Substitutions in a minibinder against a VOC domain-containing protein

A phenylalanine sits in a loop of the target, a VOC domain-containing protein, with a methionine on one side and a glutamate on the other. This mix of greasy and charged surface faces an 85-residue helical minibinder.

Target sequence: MREVPVGSIHHLEIWVPFLERAREEWGWLLGELGYEPFQEWPTGCSWKLNGTYVVVEQTDAITGTSHRRTDPGVNHVAFHAGTRENVDRIRALGADAGWYEMFESKYPHAGGPDHYAAYLLNTDSYEVELVAE

Starting binder: MARLDPNSPDYERYLALRRRIFRYIEDRFNENPDISTKDQLYFYSLFTDLMDAARGIDEFDDETVDALYDEFTDFFDEELEELLQ

The predicted pose of the binder on its target:
Amino acid sequence: MREVPVGSIHHLEIWVPFLERAREEWGWLLGELGYEPFQEWPTGCSWKLNGTYVVVEQTDAITGTSHRRTDPGVNHVAFHAGTRENVDRIRALGADAGWYEMFESKYPHAGGPDHYAAYLLNTDSYEVELVAE
Amino acid sequence: MARLDPNSPDYERYLALRRRIFRYIEDRFNENPDISTKDQLYFYSLFTDLMDAARGIDEFDDETVDALYDEFTDFFDEELEELLQ
Repeated sequence: MREVPVGSIHHLEIWVPFLERAREEWGWLLGELGYEPFQEWPTGCSWKLNGTYVVVEQTDAITGTSHRRTDPGVNHVAFHAGTRENVDRIRALGADAGWYEMFESKYPHAGGPDHYAAYLLNTDSYEVELVAE
Repeated sequence: MARLDPNSPDYERYLALRRRIFRYIEDRFNENPDISTKDQLYFYSLFTDLMDAARGIDEFDDETVDALYDEFTDFFDEELEELLQ
């Protein structure tokens, strides 16, 4: 089945100050979530899963040194991570890949008693939420 | 503000400092499990502000790392004590 629901996210574009490190961190995370390498060019790259792809790019237009999660804008991005066991697994491996766990003391219910998730922060201060089931 | 060169040994020291400070923060939250996620968010923003400021330091040697670690953890401890009182 190749149909993509109307209104689904087509792609997400993430600007980074240092492409090589961001490529490693995002490439690892997205790979663990089943994304595959998609495009590559001198200033960026992307990974795709089904009808959605994620772009990481170091552009000359960037004005900051890290993402500002508490400024008006994007606080974090949440991904479907599959089973609770898969969330547990990715969470345990994340620190060695540059993804440090936020709210560790509240795991797995930092988002509420009926929500099973881990919250990870990378070198550029992008926060990703991995949601089970 | 000047940025650290990602291809230099100074950048590796910067990343090591970032990891040490983040671990310190999480250890303190684990010791105080009743701190709300809202209050934890404040401390994560302080962390981000510190690490952004640290990127502007020209010579990121071991003495700089130790000084920044001590300065941050002292500041963090003061803020945490005030929250817990």

All structures and binding outcomes here are computed, and none is measured. Initially, the binder's first helix runs from target F18 and R21 to the target loop spanning Y100 to F103. Its second helix returns from target F103 toward target R68 and T65. Substitutions always refer to the binder, and each mutant is built on and compared with the working design, the best so far.

For P6R/R19L/T37F/D52Q, the predicted binding outlook is strongly negative. Binder Q52 loses the aspartate's salt bridge to target R68 and hydrogen bond to S66, while L19 cannot bond to the target's A95 backbone. Binder R6 moves from target F18 to E20, and F37 trades target K106 for A110. The lost polar interactions are a plausible cause, and the starting design stays.

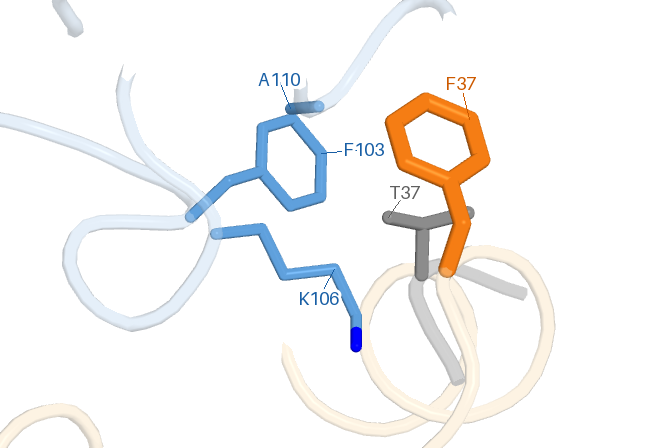
T37F, with the old side chain gray, the new one orange, and target F103, K106 and A110 blue. Each close-up shows one of several predicted models, with close polar atoms joined by dashes; only those that persist from model to model count as bonds in the text.

With T37I/R55K, the binder is predicted to engage the target more readily. Both substitutions lie in the second helix. Binder I37 rests against target F103 and K106 as threonine did, and its nonpolar side chain may suit that ring better. Binder K55 keeps the hydrogen bond to the target's T65 backbone but gives up a salt bridge to D124. This mutant becomes the working design.

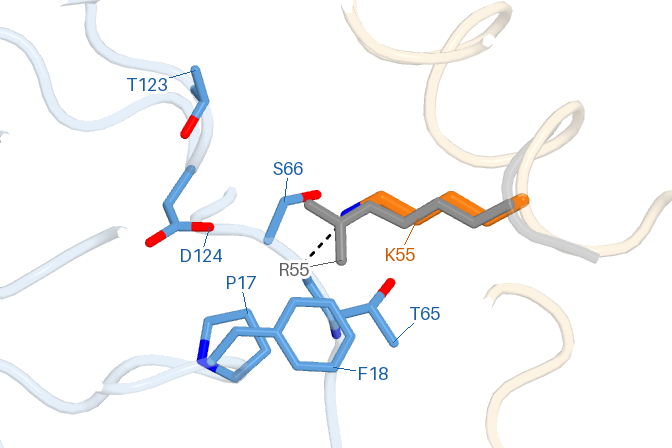
R55K near target T65, S66 and D124.

The E26R/D49E variant shows poorer predicted binding. Binder E26 lies near the negative target E104, so arginine looks attractive, yet it forms no salt bridge and loses the hydrogen bond to that residue's backbone. Binder R23 also loses its bridge to target E104. Since E49 still pairs with target R68, position 26 is the likelier cause.

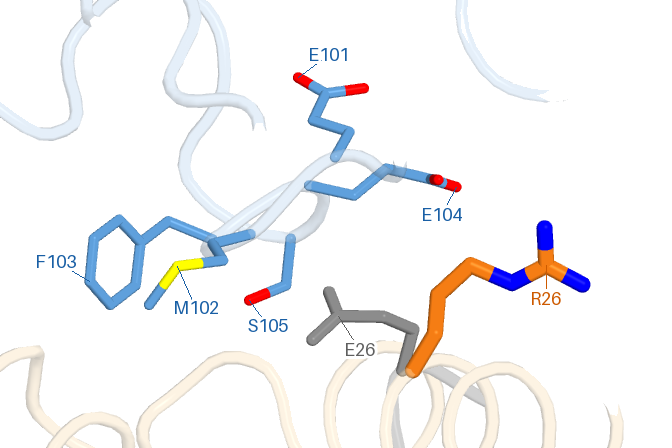
E26R beside target F103, E104 and S105.

The complex with R18Q/Y44T is modelled as less tight than the working design's. In the first helix, Q18 replaces arginine's hydrogen bonds to target N122 and S125 with a bond to the T123 backbone. In the second, T44 bonds to target R69 but leaves F103. Both side chains are shorter and may fill the interface less well.

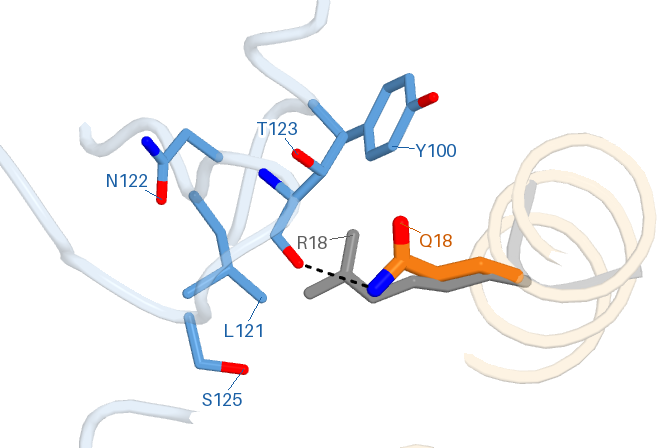
R18Q among target N122, T123 and S125.

The computed outlook for F22R/R23N is strongly negative. Binder F22 lay across target Y100, E101, M102 and L121. Arginine gains a backbone bond to target E101 and a salt bridge to E104 but leaves M102 and L121, while binder N23 loses the existing E104 bridge. The new charge pair apparently does not repay those losses.

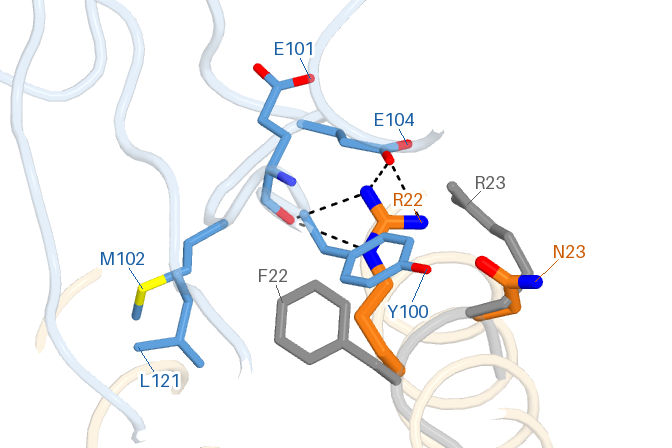
F22R/R23N facing target Y100, M102, E104 and L121.

Carrying R18Y/I35W, the binder is expected to bind less readily. Binder Y18 gains contact with target Y100 and keeps a bond to the N122 backbone, though not to S125. Binder loop residue 35 holds target K106 through its own backbone, so tryptophan adds no contact. These changes do not clearly explain the decline.

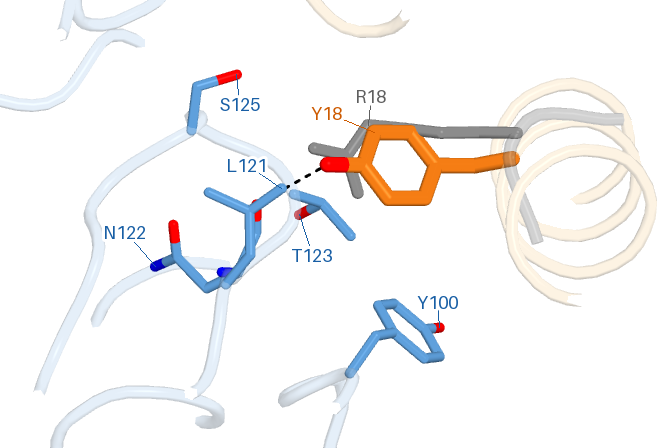
R18Y among target Y100, N122 and T123.

The R23Q/Q40K variant shows much poorer binding in the prediction. Binder K40 preserves glutamine's contacts with target F103 and S105, though it adds positive charge near target K106. Neutral Q23 loses the salt bridge to target E104, and binder R18 lets go of target S125. Either change of charge could be responsible.

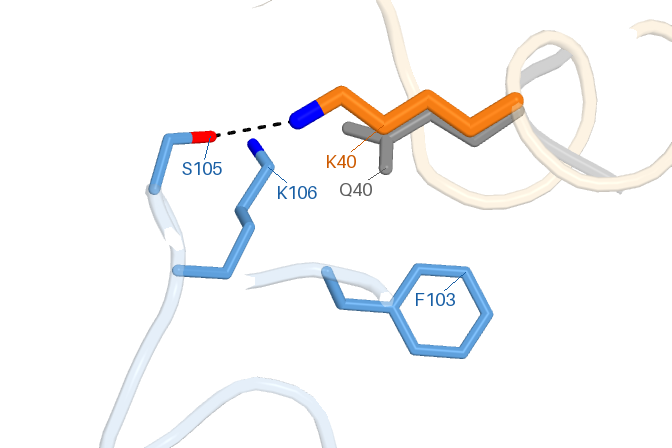
Q40K beside target F103, S105 and K106.

The P6V/E12I/L15V/L41F complex is predicted to be about as tight as the working design's. Binder I12 and V15 lose touch with target R21, and V6 moves from target F18 to E20. Meanwhile, the larger F41 reaches target R69 and N75 as well as F103. Gains may offset losses, or the R21 contacts may matter little. Nothing is carried forward.

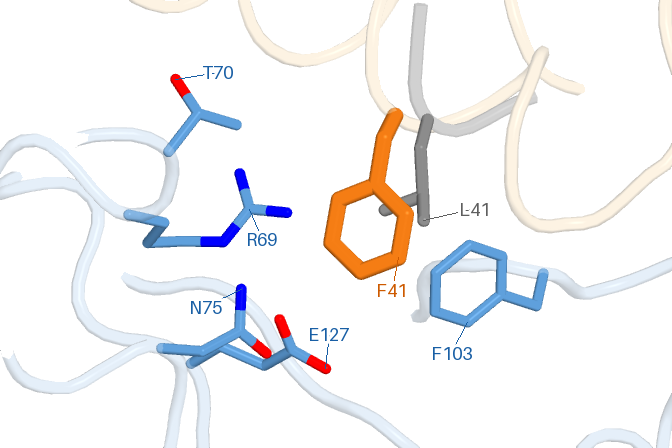
L41F near target R69, N75 and F103.

For R18Q/F22Y/E26D/F47Q, the modelled outlook is strongly negative. Binder Q18 again gives up bonds to target N122 and S125, Y22 leaves target E101 and M102, and Q47 loses a glancing contact with target L121. The shorter D26 keeps its charge near target E104 without the backbone hydrogen bond. The damage may be cumulative.

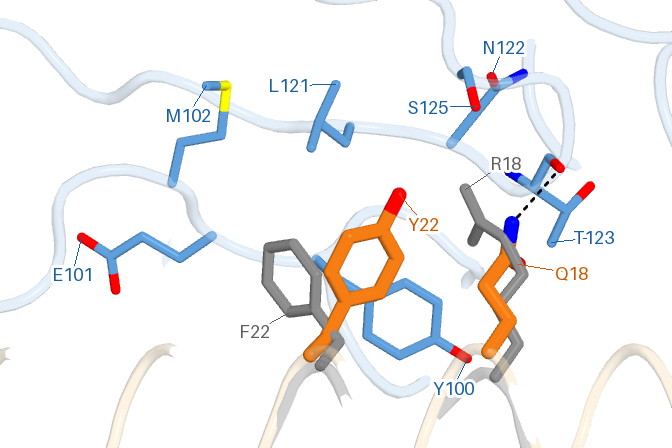
F22Y and R18Q with target Y100, M102, L121 and T123.

Given R18F/L41E, the binder is predicted to bind more readily. Binder F18 exchanges arginine's hydrogen bonds for a ring lying against target Y100 and T123. Binder E41 forms a salt bridge with target R69, despite the nearby negative E127, and D52 gains bonds to target T65 and S66. Tyrosine made similar ring contacts in a losing mutant, so an aromatic residue at 18 is no guarantee. Both substitutions enter the working design.

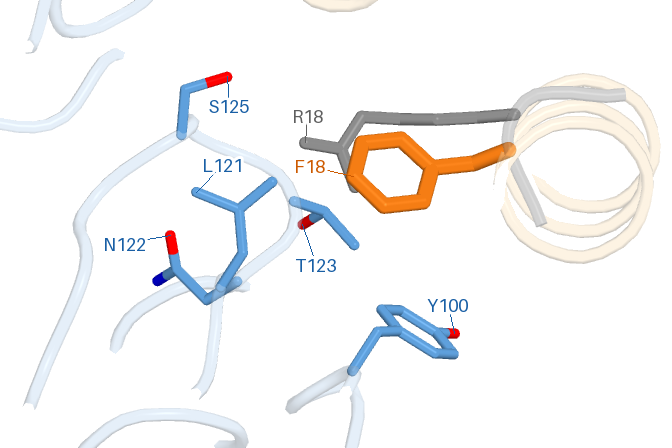
R18F beside target Y100 and T123.

The R3M/L4I/D10A/F22H variant shows better computed binding. Near the binder's amino terminus, M3 and I4 settle against target F18, with M3 also reaching T65, while A10 makes no lasting contact. Binder H22 keeps a ring on target Y100 and adds a hydrogen bond to the E101 backbone. It leaves target M102, which binder E26 now touches while bonding to the F103 backbone. Either region could supply the gain, and all four substitutions are kept.

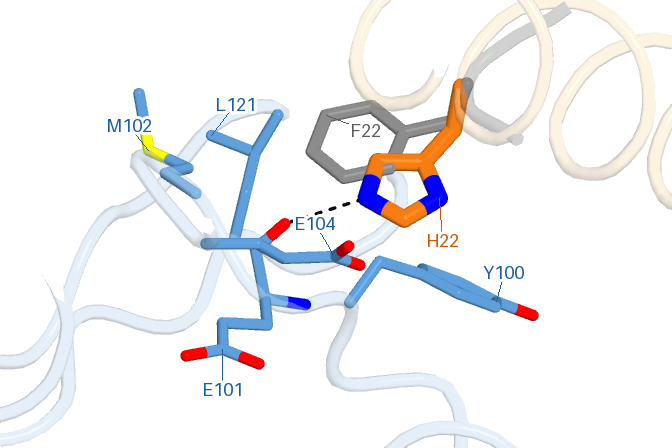
F22H beside target Y100, E101 and M102.

The predicted outlook for E26R/Y44G is strongly negative. Binder R26 does form a salt bridge with target E104 here, but the bonds to the F103 and E104 backbone vanish, as does binder R23's bridge. Glycine removes the ring that covered target M102 and L121 and may also loosen the second helix.

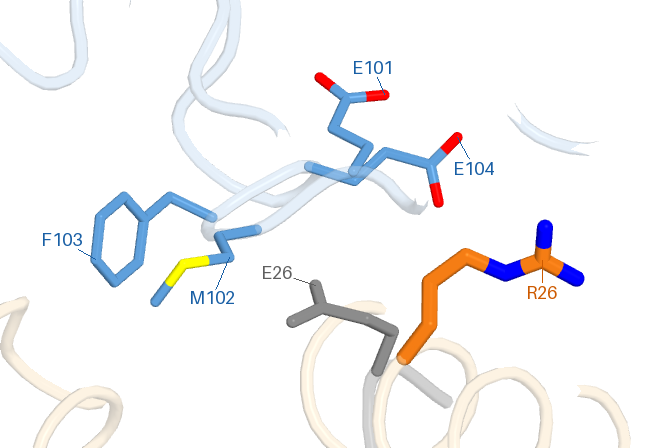
E26R near target M102, F103 and E104.

With F18H/E41Q, the binder is expected to bind about as before. Binder H18 touches target Y100 and T123 as phenylalanine did. Binder Q41 holds target R69 by a hydrogen bond instead of a salt bridge, and removing the like charge near target E127 may compensate. The working design is unchanged.

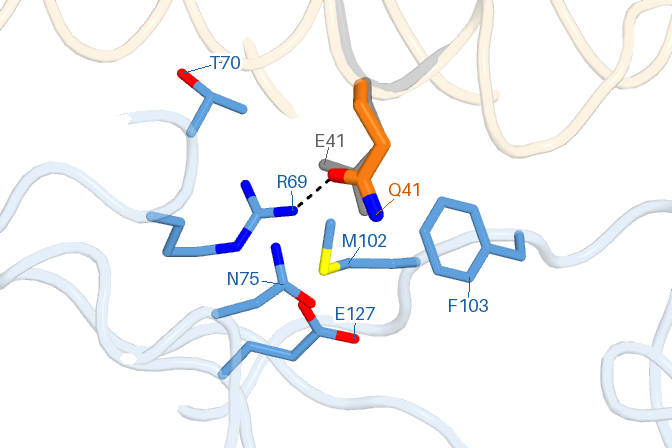
E41Q near target R69 and E127.

The E41D/D62E variant shows essentially unchanged predicted binding. The shorter D41 still pairs with target R69 and still lies near E127, suggesting some freedom in side-chain length. Position 62, in the binder's third helix, has no persistent target contact in either form. Neither substitution is kept.

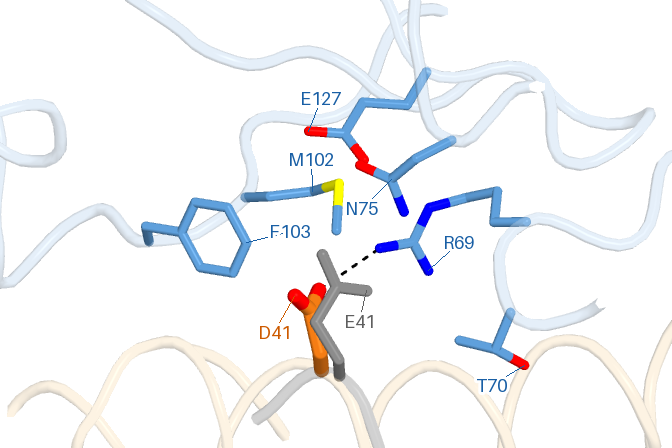
E41D near target R69, N75 and E127.

The Y44F/K55P complex is computed to be less tight than the working design's. Binder F44 stays on target M102 and swaps L121 for F103. Proline erases lysine's contacts, which by now include hydrogen bonds to target T65 and S66 and a salt bridge to D124. It may also distort the helix, and binder M3 and P6 both leave target F18.

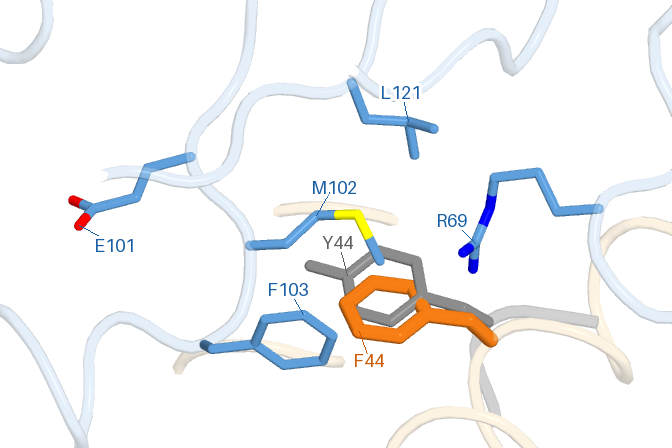
Y44F among target M102, F103 and L121.

For Y11I/E26F, the expected outlook is strongly negative. Binder I11 keeps target F18 but loses R21. Binder F26 touches target E104, yet its ring cannot replace glutamate's hydrogen bonds to the target backbone. Binder R23 and N30 also lose bonds to target E104 and S105, respectively, which suggests that this polar network works as a unit.

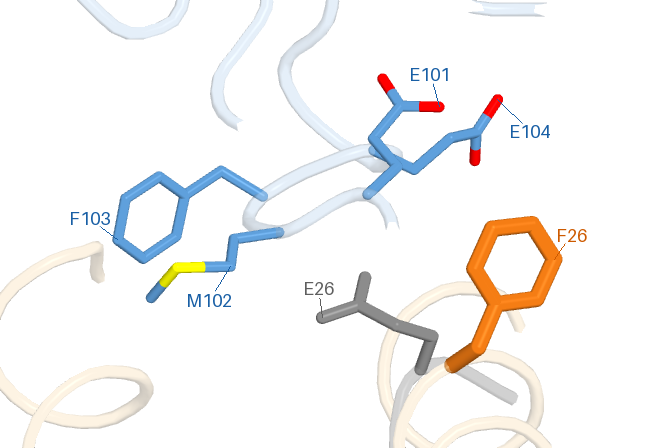
E26F beside target M102, F103 and E104.

Bearing P6F/L15M/E41A/D52E, the binder is predicted to bind less readily. Binder E52 retains the salt bridge to target R68 but loses the hydrogen bonds to T65 and S66, perhaps because it is too long. Binder A41 cannot pair with target R69, F6 loses a backbone bond to target R21, and M15 simply stays on target T123. The cost may be shared.

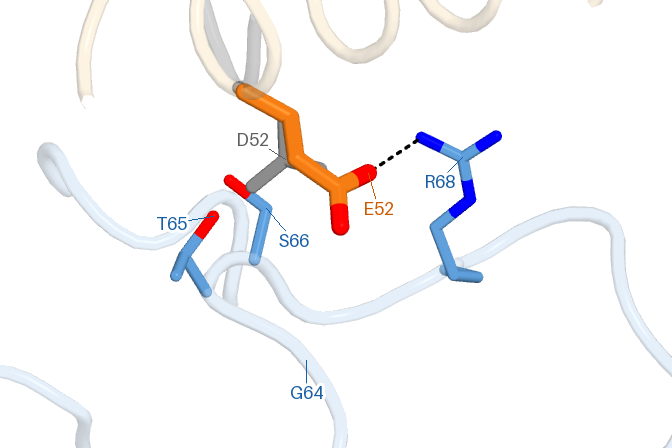
D52E beside target T65, S66 and R68.

The Y14K/H22Y/P33A/D52Q variant shows poorer modelled binding. Binder Q52 merely touches target S66, without aspartate's hydrogen bonds or salt bridge, and Y22 loses the bond to the target's E101 backbone. Binder A33 keeps its backbone bond to target K106, while K14 loses only a faint contact with target T123. The whole binder also shifts, making individual effects hard to separate.

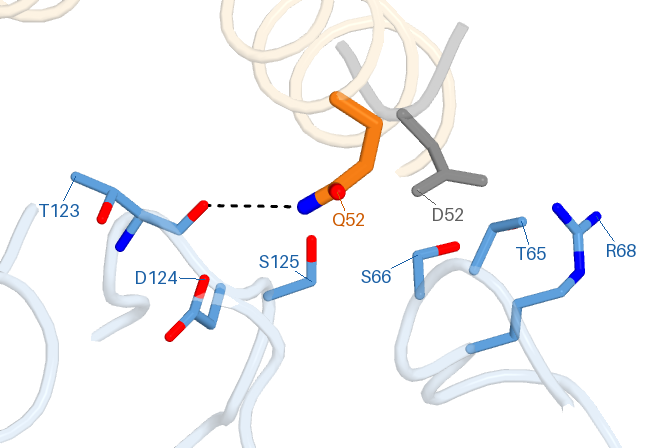
D52Q near target T65, S66 and R68.

The I35V/E41D/F60M/E82R complex is predicted to hold about as tightly as the working design's. Binder V35 keeps the backbone bond to target K106, D41 keeps the bridge to target R69, and positions 60 and 82 stay off the interface. With so little altered at the target surface, the result is unsurprising, and the mutant is set aside.

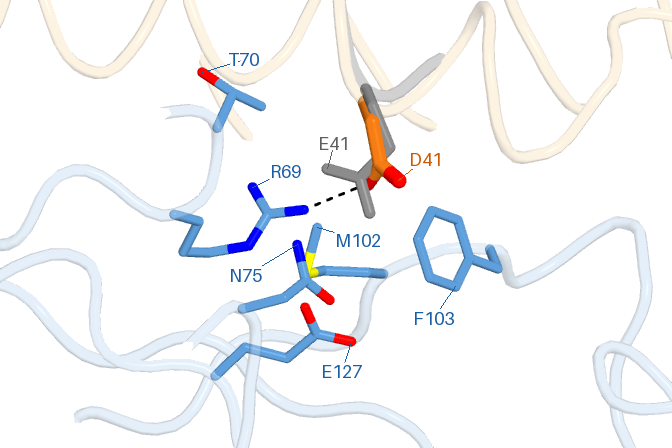
E41D with target R69, T70 and E127.

The best design overall therefore carries R3M/L4I/D10A/R18F/F22H/T37I/L41E/R55K and is predicted to bind far better than the start.

Final binder: MAMIDPNSPAYERYLALFRRIHRYIEDRFNENPDISIKDQEYFYSLFTDLMDAAKGIDEFDDETVDALYDEFTDFFDEELEELLQ

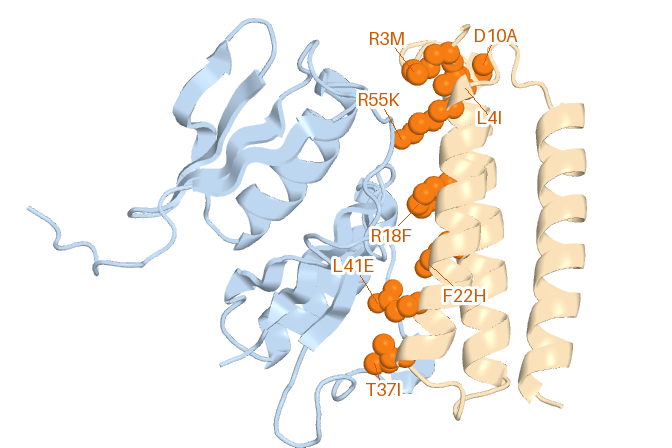
The final complex, with the target pale blue, the binder pale orange, and side chains that differ from the start as orange spheres.

Because substitutions always came in groups, the preferences at single positions are inferences. The predictions most consistently favor two polar networks. In one, binder E26 bonds to the backbone of target F103 and E104 while binder R23 pairs with the E104 side chain. In the other, binder D52 engages target T65, S66 and R68, supported by binder D49 and K55. Every mutant that replaced R23, E26 or D52 fared worse, including those that exchanged one acid for the other.

Around these networks, the predictions favor nonpolar side chains at binder positions 3 and 4 against target F18, and isoleucine at 37 against target F103. They also favor phenylalanine or histidine at 18 and histidine at 22 over target Y100, tyrosine at 44 over target M102, and an acid or glutamine at 41 facing target R69. They disfavor small residues at 44, proline at 55, arginine or tyrosine at 22, and reversing the charge at 26, where an apparent repulsion comes with backbone hydrogen bonds that seem worth keeping.